Biochemist: The target is large ribosomal subunit protein uL10 from Verrucomicrobiota: MRPEKKYLVEEARNRLSASDFLFLVNFTGVTVSDVAAFRAALAAVGAQYHVIKNSILEIAAKELNLPDISSALAGPTGVISGGSDAAAVAKAVSEFFKTRENSEIKLGIFDEKVISKEEVIHLGSLPSLPEMRAKLLSLINTPASQLVRVVFMRVEKLEGGDAPAAEQA

The starting minibinder is: GEEREKAAEAVLEYFMMLYYRMGMSKEDIEKEYEEFREDVIEYLGDNSEDSLYILDSQYEEFLQ

Predicted structure:
Amino acid sequence: MRPEKKYLVEEARNRLSASDFLFLVNFTGVTVSDVAAFRAALAAVGAQYHVIKNSILEIAAKELNLPDISSALAGPTGVISGGSDAAAVAKAVSEFFKTRENSEIKLGIFDEKVISKEEVIHLGSLPSLPEMRAKLLSLINTPASQLVRVVFMRVEKLEGGDAPAAEQA
Amino acid sequence: GEEREKAAEAVLEYFMMLYYRMGMSKEDIEKEYEEFREDVIEYLGDNSEDSLYILDSQYEEFLQ
Repeated sequence: MRPEKKYLVEEARNRLSASDFLFLVNFTGVTVSDVAAFRAALAAVGAQYHVIKNSILEIAAKELNLPDISSALAGPTGVISGGSDAAAVAKAVSEFFKTRENSEIKLGIFDEKVISKEEVIHLGSLPSLPEMRAKLLSLINTPASQLVRVVFMRVEKLEGGDAPAAEQA
Repeated sequence: GEEREKAAEAVLEYFMMLYYRMGMSKEDIEKEYEEFREDVIEYLGDNSEDSLYILDSQYEEFLQ
């Protein structure tokens, strides 16, 4: 492999391994000012956006033993990676692409599993912890409220720092 | 009914939040599921059967 290609593959590997998840997108028709706004939204959730040639991406993905992404390697590819909250990153990605006609989400990978475009959008719609709390409070007075109260108890442990691991440390 | 569906959705979203937002491993989430299940039994007692069915069903859905 030529040294310049080896360097590009190495950089691609670093991007693909930055977190337990990543998203692939088609960025056709995305303007420079759009990209600047998108990078800012991703930075707010600890993620990054990089354009990678499909031939380089294919080699890097194979070297990392990622699942087969060959269906996504048509057309220009942008890679979103980094961060700790995959749902927050998926939300930023989904919101950026939902109004665009010539560009779209291709797929995602989480914990070595391929996630479809539809699953990425669903992931982006998950409630945050405060949104979950508000939703649970609205449900407490229904016939199913008994289970929802127990979910609320589990959520309170996460919020209050009552988690057994945190107290043991 | 609609109330059961909302409760089921809340349970599924809870496990998804642990995994996708908080980065908990599937092993740690299994332990959380077991503790959650114990709380359902303890809190609801004789009325726990329907809630356990929903909990178990949504955990299985999450594992897919």

Structural biologist: All structures and binding changes here come from computer predictions of each variant's interface, not from measurements.

Biochemist: What do Glu35Asp, Phe36Leu and Leu44Tyr do to the binder?

Structural biologist: They are predicted to be harmless, with no gain, so the starting design remains the template, our best so far. On the binder's second helix, Asp35 keeps the salt bridge to target Arg154. The smaller Leu36 holds target Val150 and Val151 but loses Leu147 and Arg154, while Tyr44 adds a hydrogen bond to target Gln146's backbone. Gains and losses may cancel.

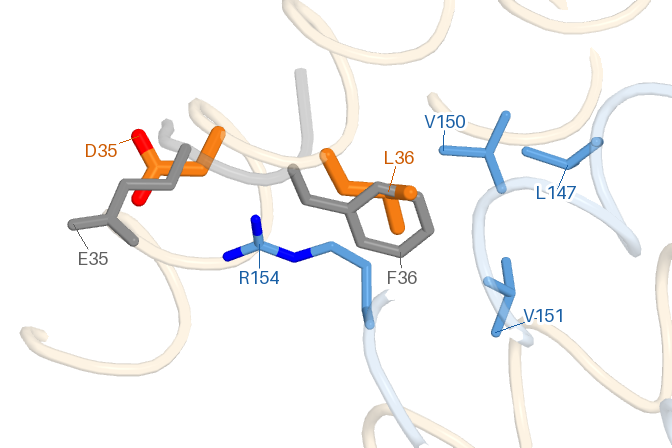
Phe36Leu and Glu35Asp near target Leu147, Val150, Val151 and Arg154, with old side chains gray, new ones orange and target residues blue. Here and below, any dashes link polar atoms that lie close in one sampled model; the discussion ignores those that don't recur across predictions.

Biochemist: And Glu9Gln, Tyr14Asp and Tyr20His, in the first helix?

Structural biologist: That variant underperforms in silico and is dropped. It has no reliable placement, so I can only reason from the template. There, Glu9 pairs with target Lys135, Tyr14 lies against target Val151, Val155 and Leu158, and Tyr20 against target Phe110, Leu123 and Leu126. Smaller, more polar replacements probably suit those greasy patches poorly.

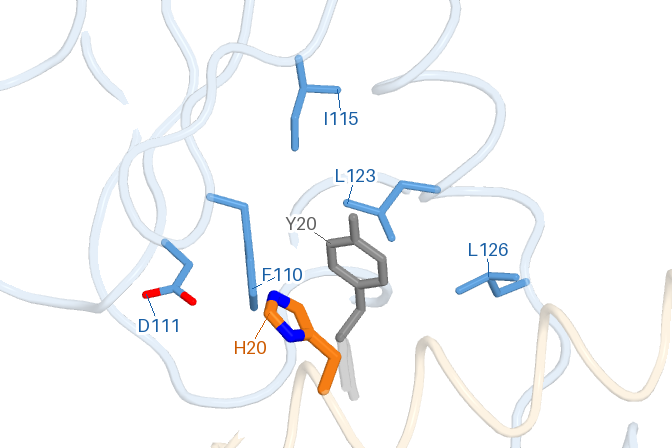
Tyr20His, overlaid on the template's pose, near target Phe110, Leu123 and Leu126.

Biochemist: What about Glu9Asp, Tyr19Lys and Asp39Ser?

Structural biologist: They are predicted to impair binding and are discarded. The new arrangement is uncertain, but Tyr19's ring touched target Phe110, and it hydrogen-bonded to target Asp111. Serine also cannot replace Asp39's salt bridges to target Arg154 and Lys157. Either loss could matter.

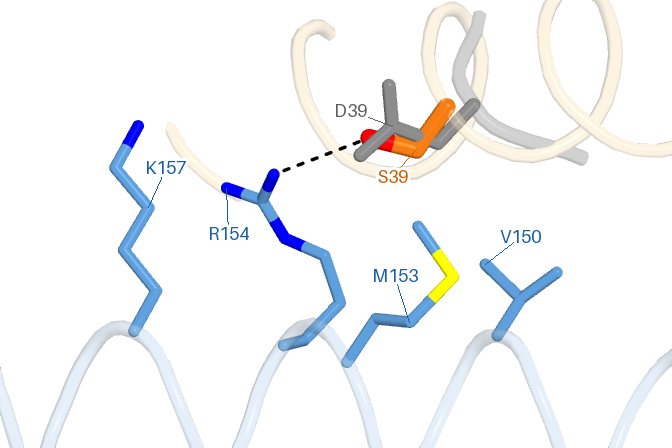
Asp39Ser near target Arg154 and Lys157.

Biochemist: How do Glu13Phe, Tyr20Val and Arg21Gln fare?

Structural biologist: The variant is predicted to bind more weakly, so the template stands. No dependable complex emerges. The edits remove the charges pairing Glu13 with target Lys135 and Arg21 with target Asp85, and valine likely fills less of Tyr20's hydrophobic site.

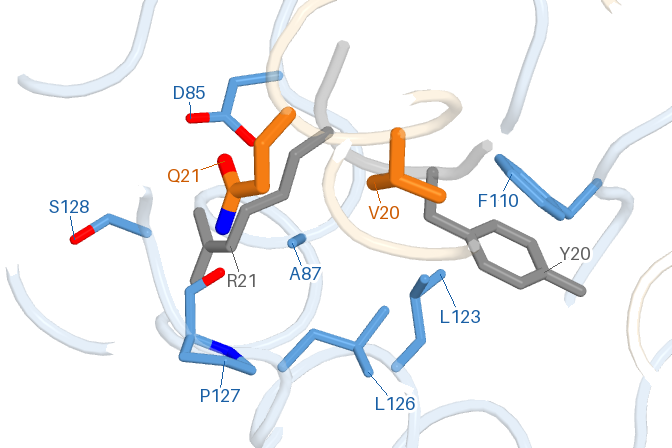
Arg21Gln and Tyr20Val near target Asp85, Phe110, Leu123 and Leu126.

Biochemist: Suppose we take Met16Arg with Leu44Phe?

Structural biologist: That pair is computed to be unfavorable, and we keep neither. Met16 rested against target His122 and Leu126, and Leu44 against target Gln146. Both replacements are bulkier, but without a trustworthy structure the cause is unclear.

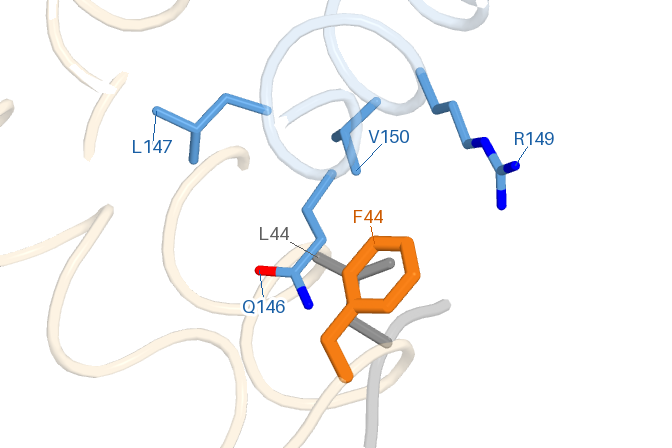
Leu44Phe near target Gln146 and Val150.

Biochemist: What happens with Ala7Asn, Tyr19Phe and Phe36Asn?

Structural biologist: They are predicted to be very harmful and are rejected. The binder's position becomes uncertain. Polar asparagines replace Ala7, near target Val148, and Phe36, against target Leu147, Val150 and Val151, plausibly a poor match for nonpolar surfaces. Phe19 also lacks the hydroxyl for bonding to target Asp111.

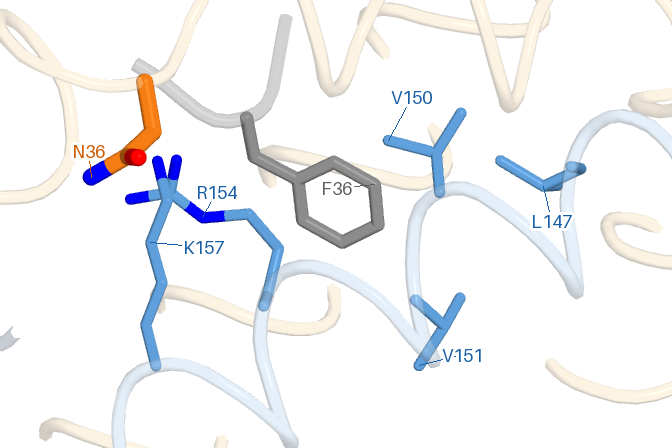
Phe36Asn, overlaid on the template's pose, near target Leu147, Val150 and Val151.

Biochemist: And Phe36Pro with Tyr43Trp?

Structural biologist: This pair underperforms in silico, leaving the template unchanged. No convincing fit is found. Proline may distort the second helix, and tryptophan may be too large where Tyr43 met target Arg149, Val150 and Met153.

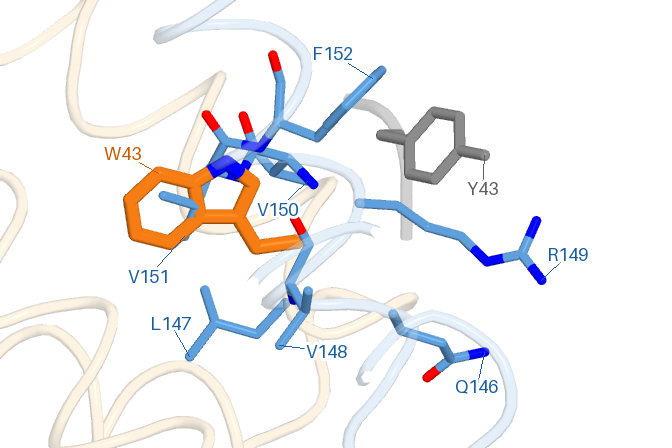
Tyr43Trp, overlaid on the template's pose, near target Arg149 and Val150.

Biochemist: What do Ala10Ile and Arg21His give?

Structural biologist: A design predicted to bind far more tightly, which becomes the template. Ala10 only grazed the target, whereas Ile10 nestles against target Leu136, Val148 and Val151, apparently filling spare hydrophobic space. His21 trades the salt bridge to target Asp85 for a hydrogen bond and still bonds to target Leu126's backbone. Either edit, or both, could be responsible. Glu9's salt bridge disappears, suggesting it is dispensable.

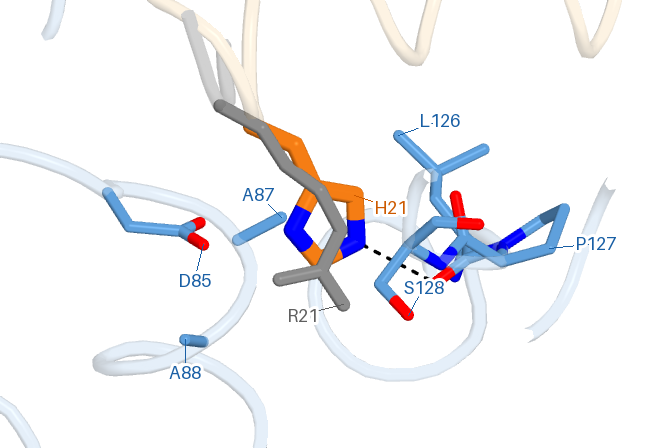
Arg21His near target Asp85, Ala87, Ala88 and Leu126.

Biochemist: From there, what about Lys6Arg, Leu44Tyr and Ser51Asp?

Structural biologist: They are computed to be neutral and aren't adopted. Arg6 only brushes target Leu139. Tyr44 meets target Gln146 and Val150 as leucine did, and Asp51, on the third helix, touches target Leu147 as serine did.

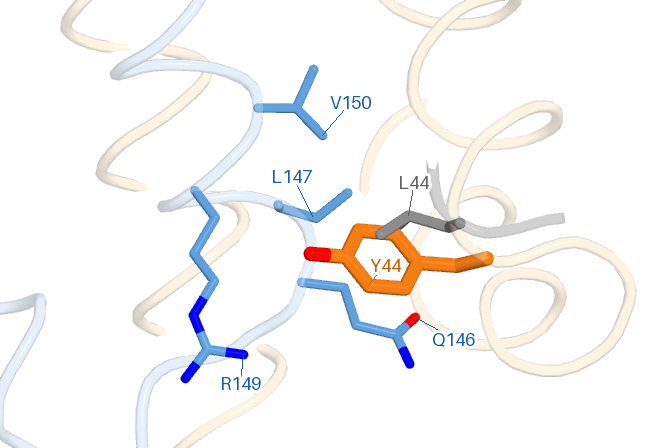
Leu44Tyr near target Gln146, Leu147 and Val150.

Biochemist: And just Leu44Tyr and Ser51Asp?

Structural biologist: Again they are predicted to be harmless, and the template stays. Both positions keep their partners. Comparison with the previous step suggests that Arg6 adds little here.

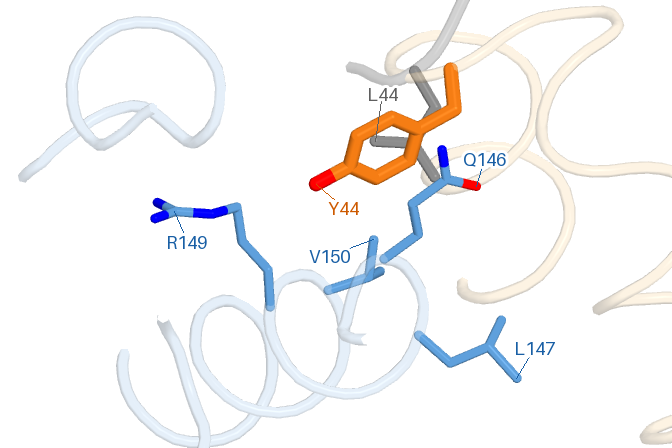
Leu44Tyr beside target Gln146, Arg149 and Val150.

Biochemist: How about Met16Lys, Phe36Leu and Ser51Asp?

Structural biologist: The trio is predicted to improve binding, and all three enter the template. Lys16 retains methionine's contact with target Leu126, while its amine adds a hydrogen bond to target His122. Leu36 gives up target Leu147 but keeps Val150, Val151 and Arg154, and Asp51 still touches that same Leu147. Those two edits appeared in neutral steps, so Lys16 is a plausible but unproven contributor. Charge alone may not explain it, since the Arg16 variant fared poorly.

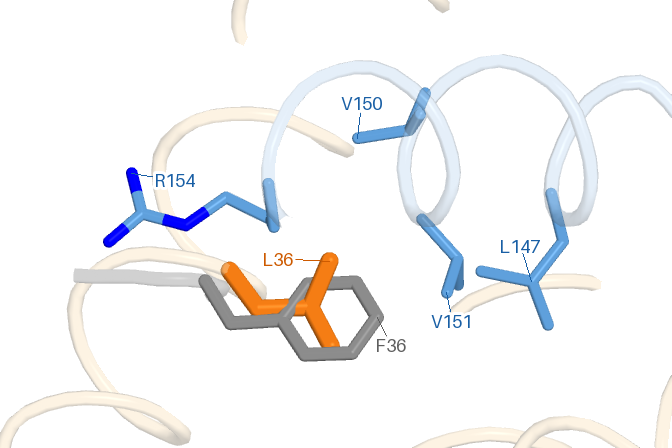
Phe36Leu near target Leu147, Val150, Val151 and Arg154.

Biochemist: What comes of Val11Ser and Met17Arg?

Structural biologist: They are computed to be strongly unfavorable, so both go. The complex is too uncertain to read. Val11 covered target Leu147, and Met17 lay against target Ser128, Leu129 and Met132. A hydroxyl and a charge probably sit badly in these largely oily spots.

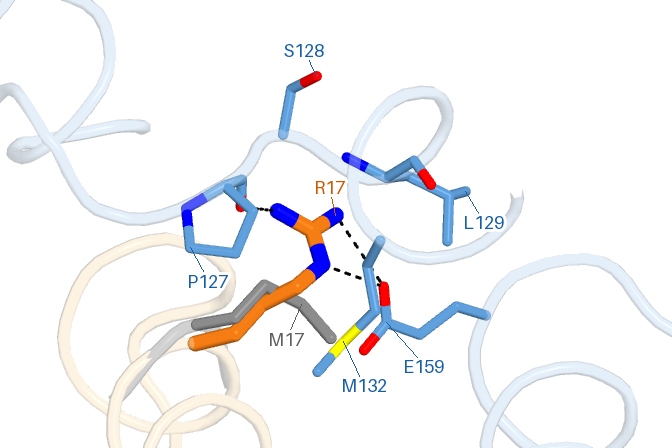
Met17Arg near target Ser128, Leu129 and Met132.

Biochemist: And Glu3Lys, Tyr19His and Glu32Met?

Structural biologist: Weaker binding is predicted, and they are set aside. His19 preserves the contacts with target Phe110 and Asp111, hydrogen bond included. However, Met32 cannot form the salt bridge to target Arg154, and Lys3 merely skims Pro143 where Glu3 met target Pro143 and Ala144. Those losses seem the likelier causes.

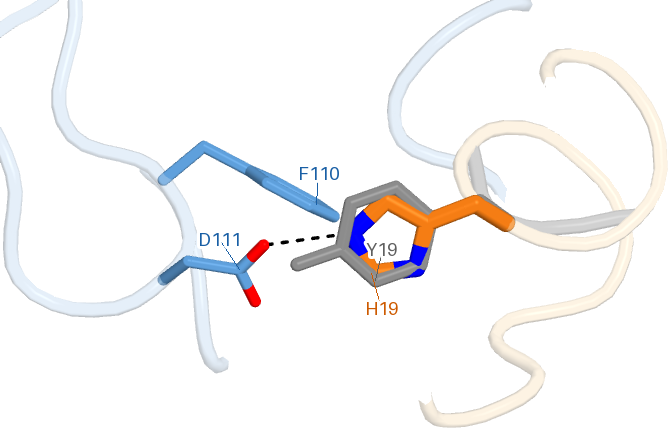
Tyr19His near target Phe110 and Asp111.

Biochemist: What is the effect of Lys6Arg, Ala7Ile and Leu44Tyr?

Structural biologist: They are predicted to be helpful, giving a new template. Ile7 settles against target Leu147 and Val148, where alanine made only glancing contact. Arg6 and Tyr44 keep their predecessors' partners and appeared in neutral steps, so the added hydrophobic bulk at 7 is my best guess, though it is never tested alone. Binder Asn47 and Asp51 also gain hydrogen bonds to target Gln146.

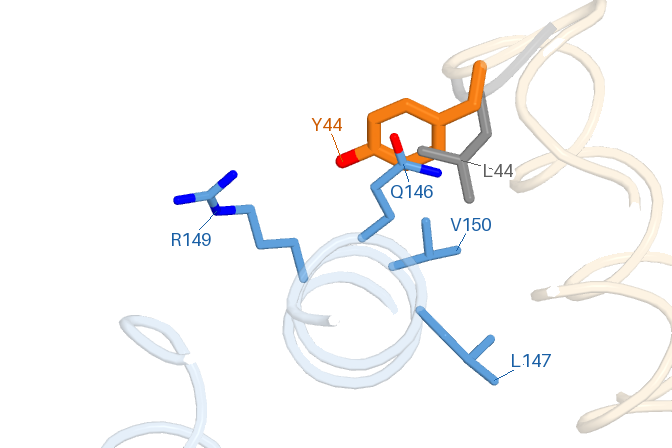
Leu44Tyr with target Gln146, Leu147, Arg149 and Val150.

Biochemist: What about Glu32Asp with Leu36Tyr?

Structural biologist: The pair underperforms in silico and isn't kept. Asp32 still pairs with target Arg154, and Tyr36 even adds a hydrogen bond to target Leu147's backbone. Yet binder Val11 loses that leucine, and binder Tyr14 loses target Met132 and Leu158. Perhaps the tyrosine nudges the first helix away.

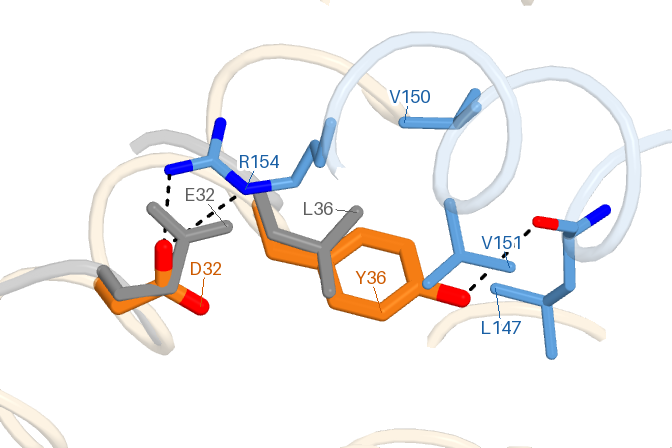
Leu36Tyr and Glu32Asp near target Leu147, Val150, Val151 and Arg154.

Biochemist: And His21Tyr, Glu35Gln and Asp51Tyr?

Structural biologist: They are predicted to impair binding severely and are dropped. No reliable arrangement appears. Tyrosines might crowd His21's niche by target Asp85 and disrupt Asp51's hydrogen bond to target Gln146, while Gln35 lacks the charge that paired with target Arg154.

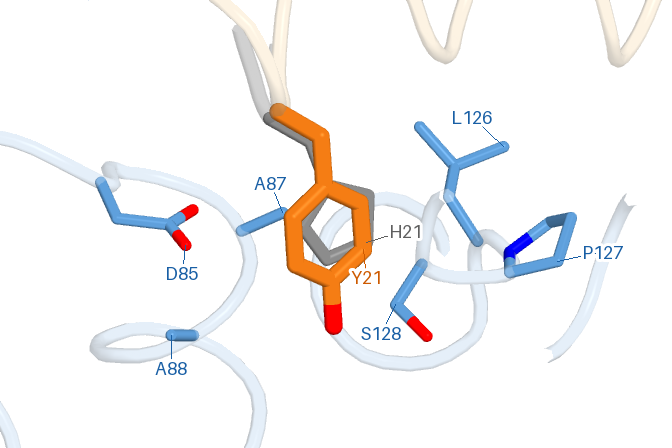
His21Tyr near target Asp85, Ala87, Leu126 and Ser128.

Biochemist: Which design comes out best?

Structural biologist: The template carrying Lys6Arg, Ala7Ile, Ala10Ile, Met16Lys, Arg21His, Phe36Leu, Leu44Tyr and Ser51Asp. It is predicted to bind far more tightly than the start, with a confidently modelled interface: GEERERIAEIVLEYFKMLYYHMGMSKEDIEKEYEELREDVIEYYGDNSEDDLYILDSQYEEFLQ

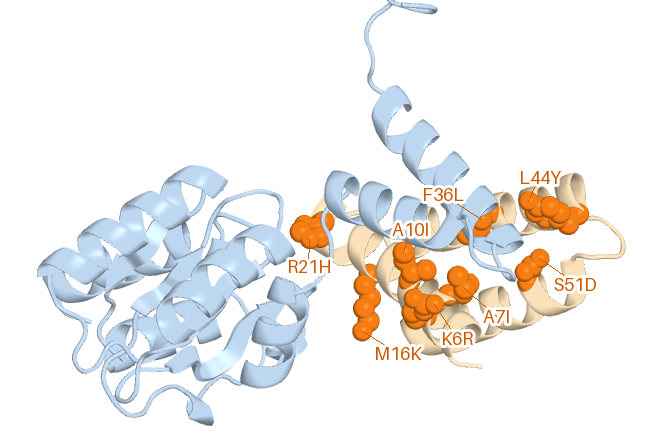
The final complex, with the target pale blue, the binder pale orange and side chains that differ from the start as orange spheres.

Biochemist: So what does this target want from a binder?

Structural biologist: With the caveat that every step combines edits, the predictions favor a well-filled hydrophobic face. That means isoleucines at binder positions 7 and 10, with Val11, Met17 and leucine or phenylalanine at 36, covering the target's nonpolar surface from Leu129 to Val151. Tyrosines suit 14, 19 and 20, the latter two against target Phe110.

Around that core, they favor matched polar partners: Lys16 for target His122, His21 for target Asp85, Asp51 for target Gln146, Glu13 for target Lys135, and acids at 32, 35 and 39 for target Arg154. Positions 6 and 44 look more tolerant.

They argue against polar or charged replacements in the core, shrinking Tyr14 or Tyr20, removing the acids facing target Arg154, proline at 36, and probably tyrosine at 21 or 36.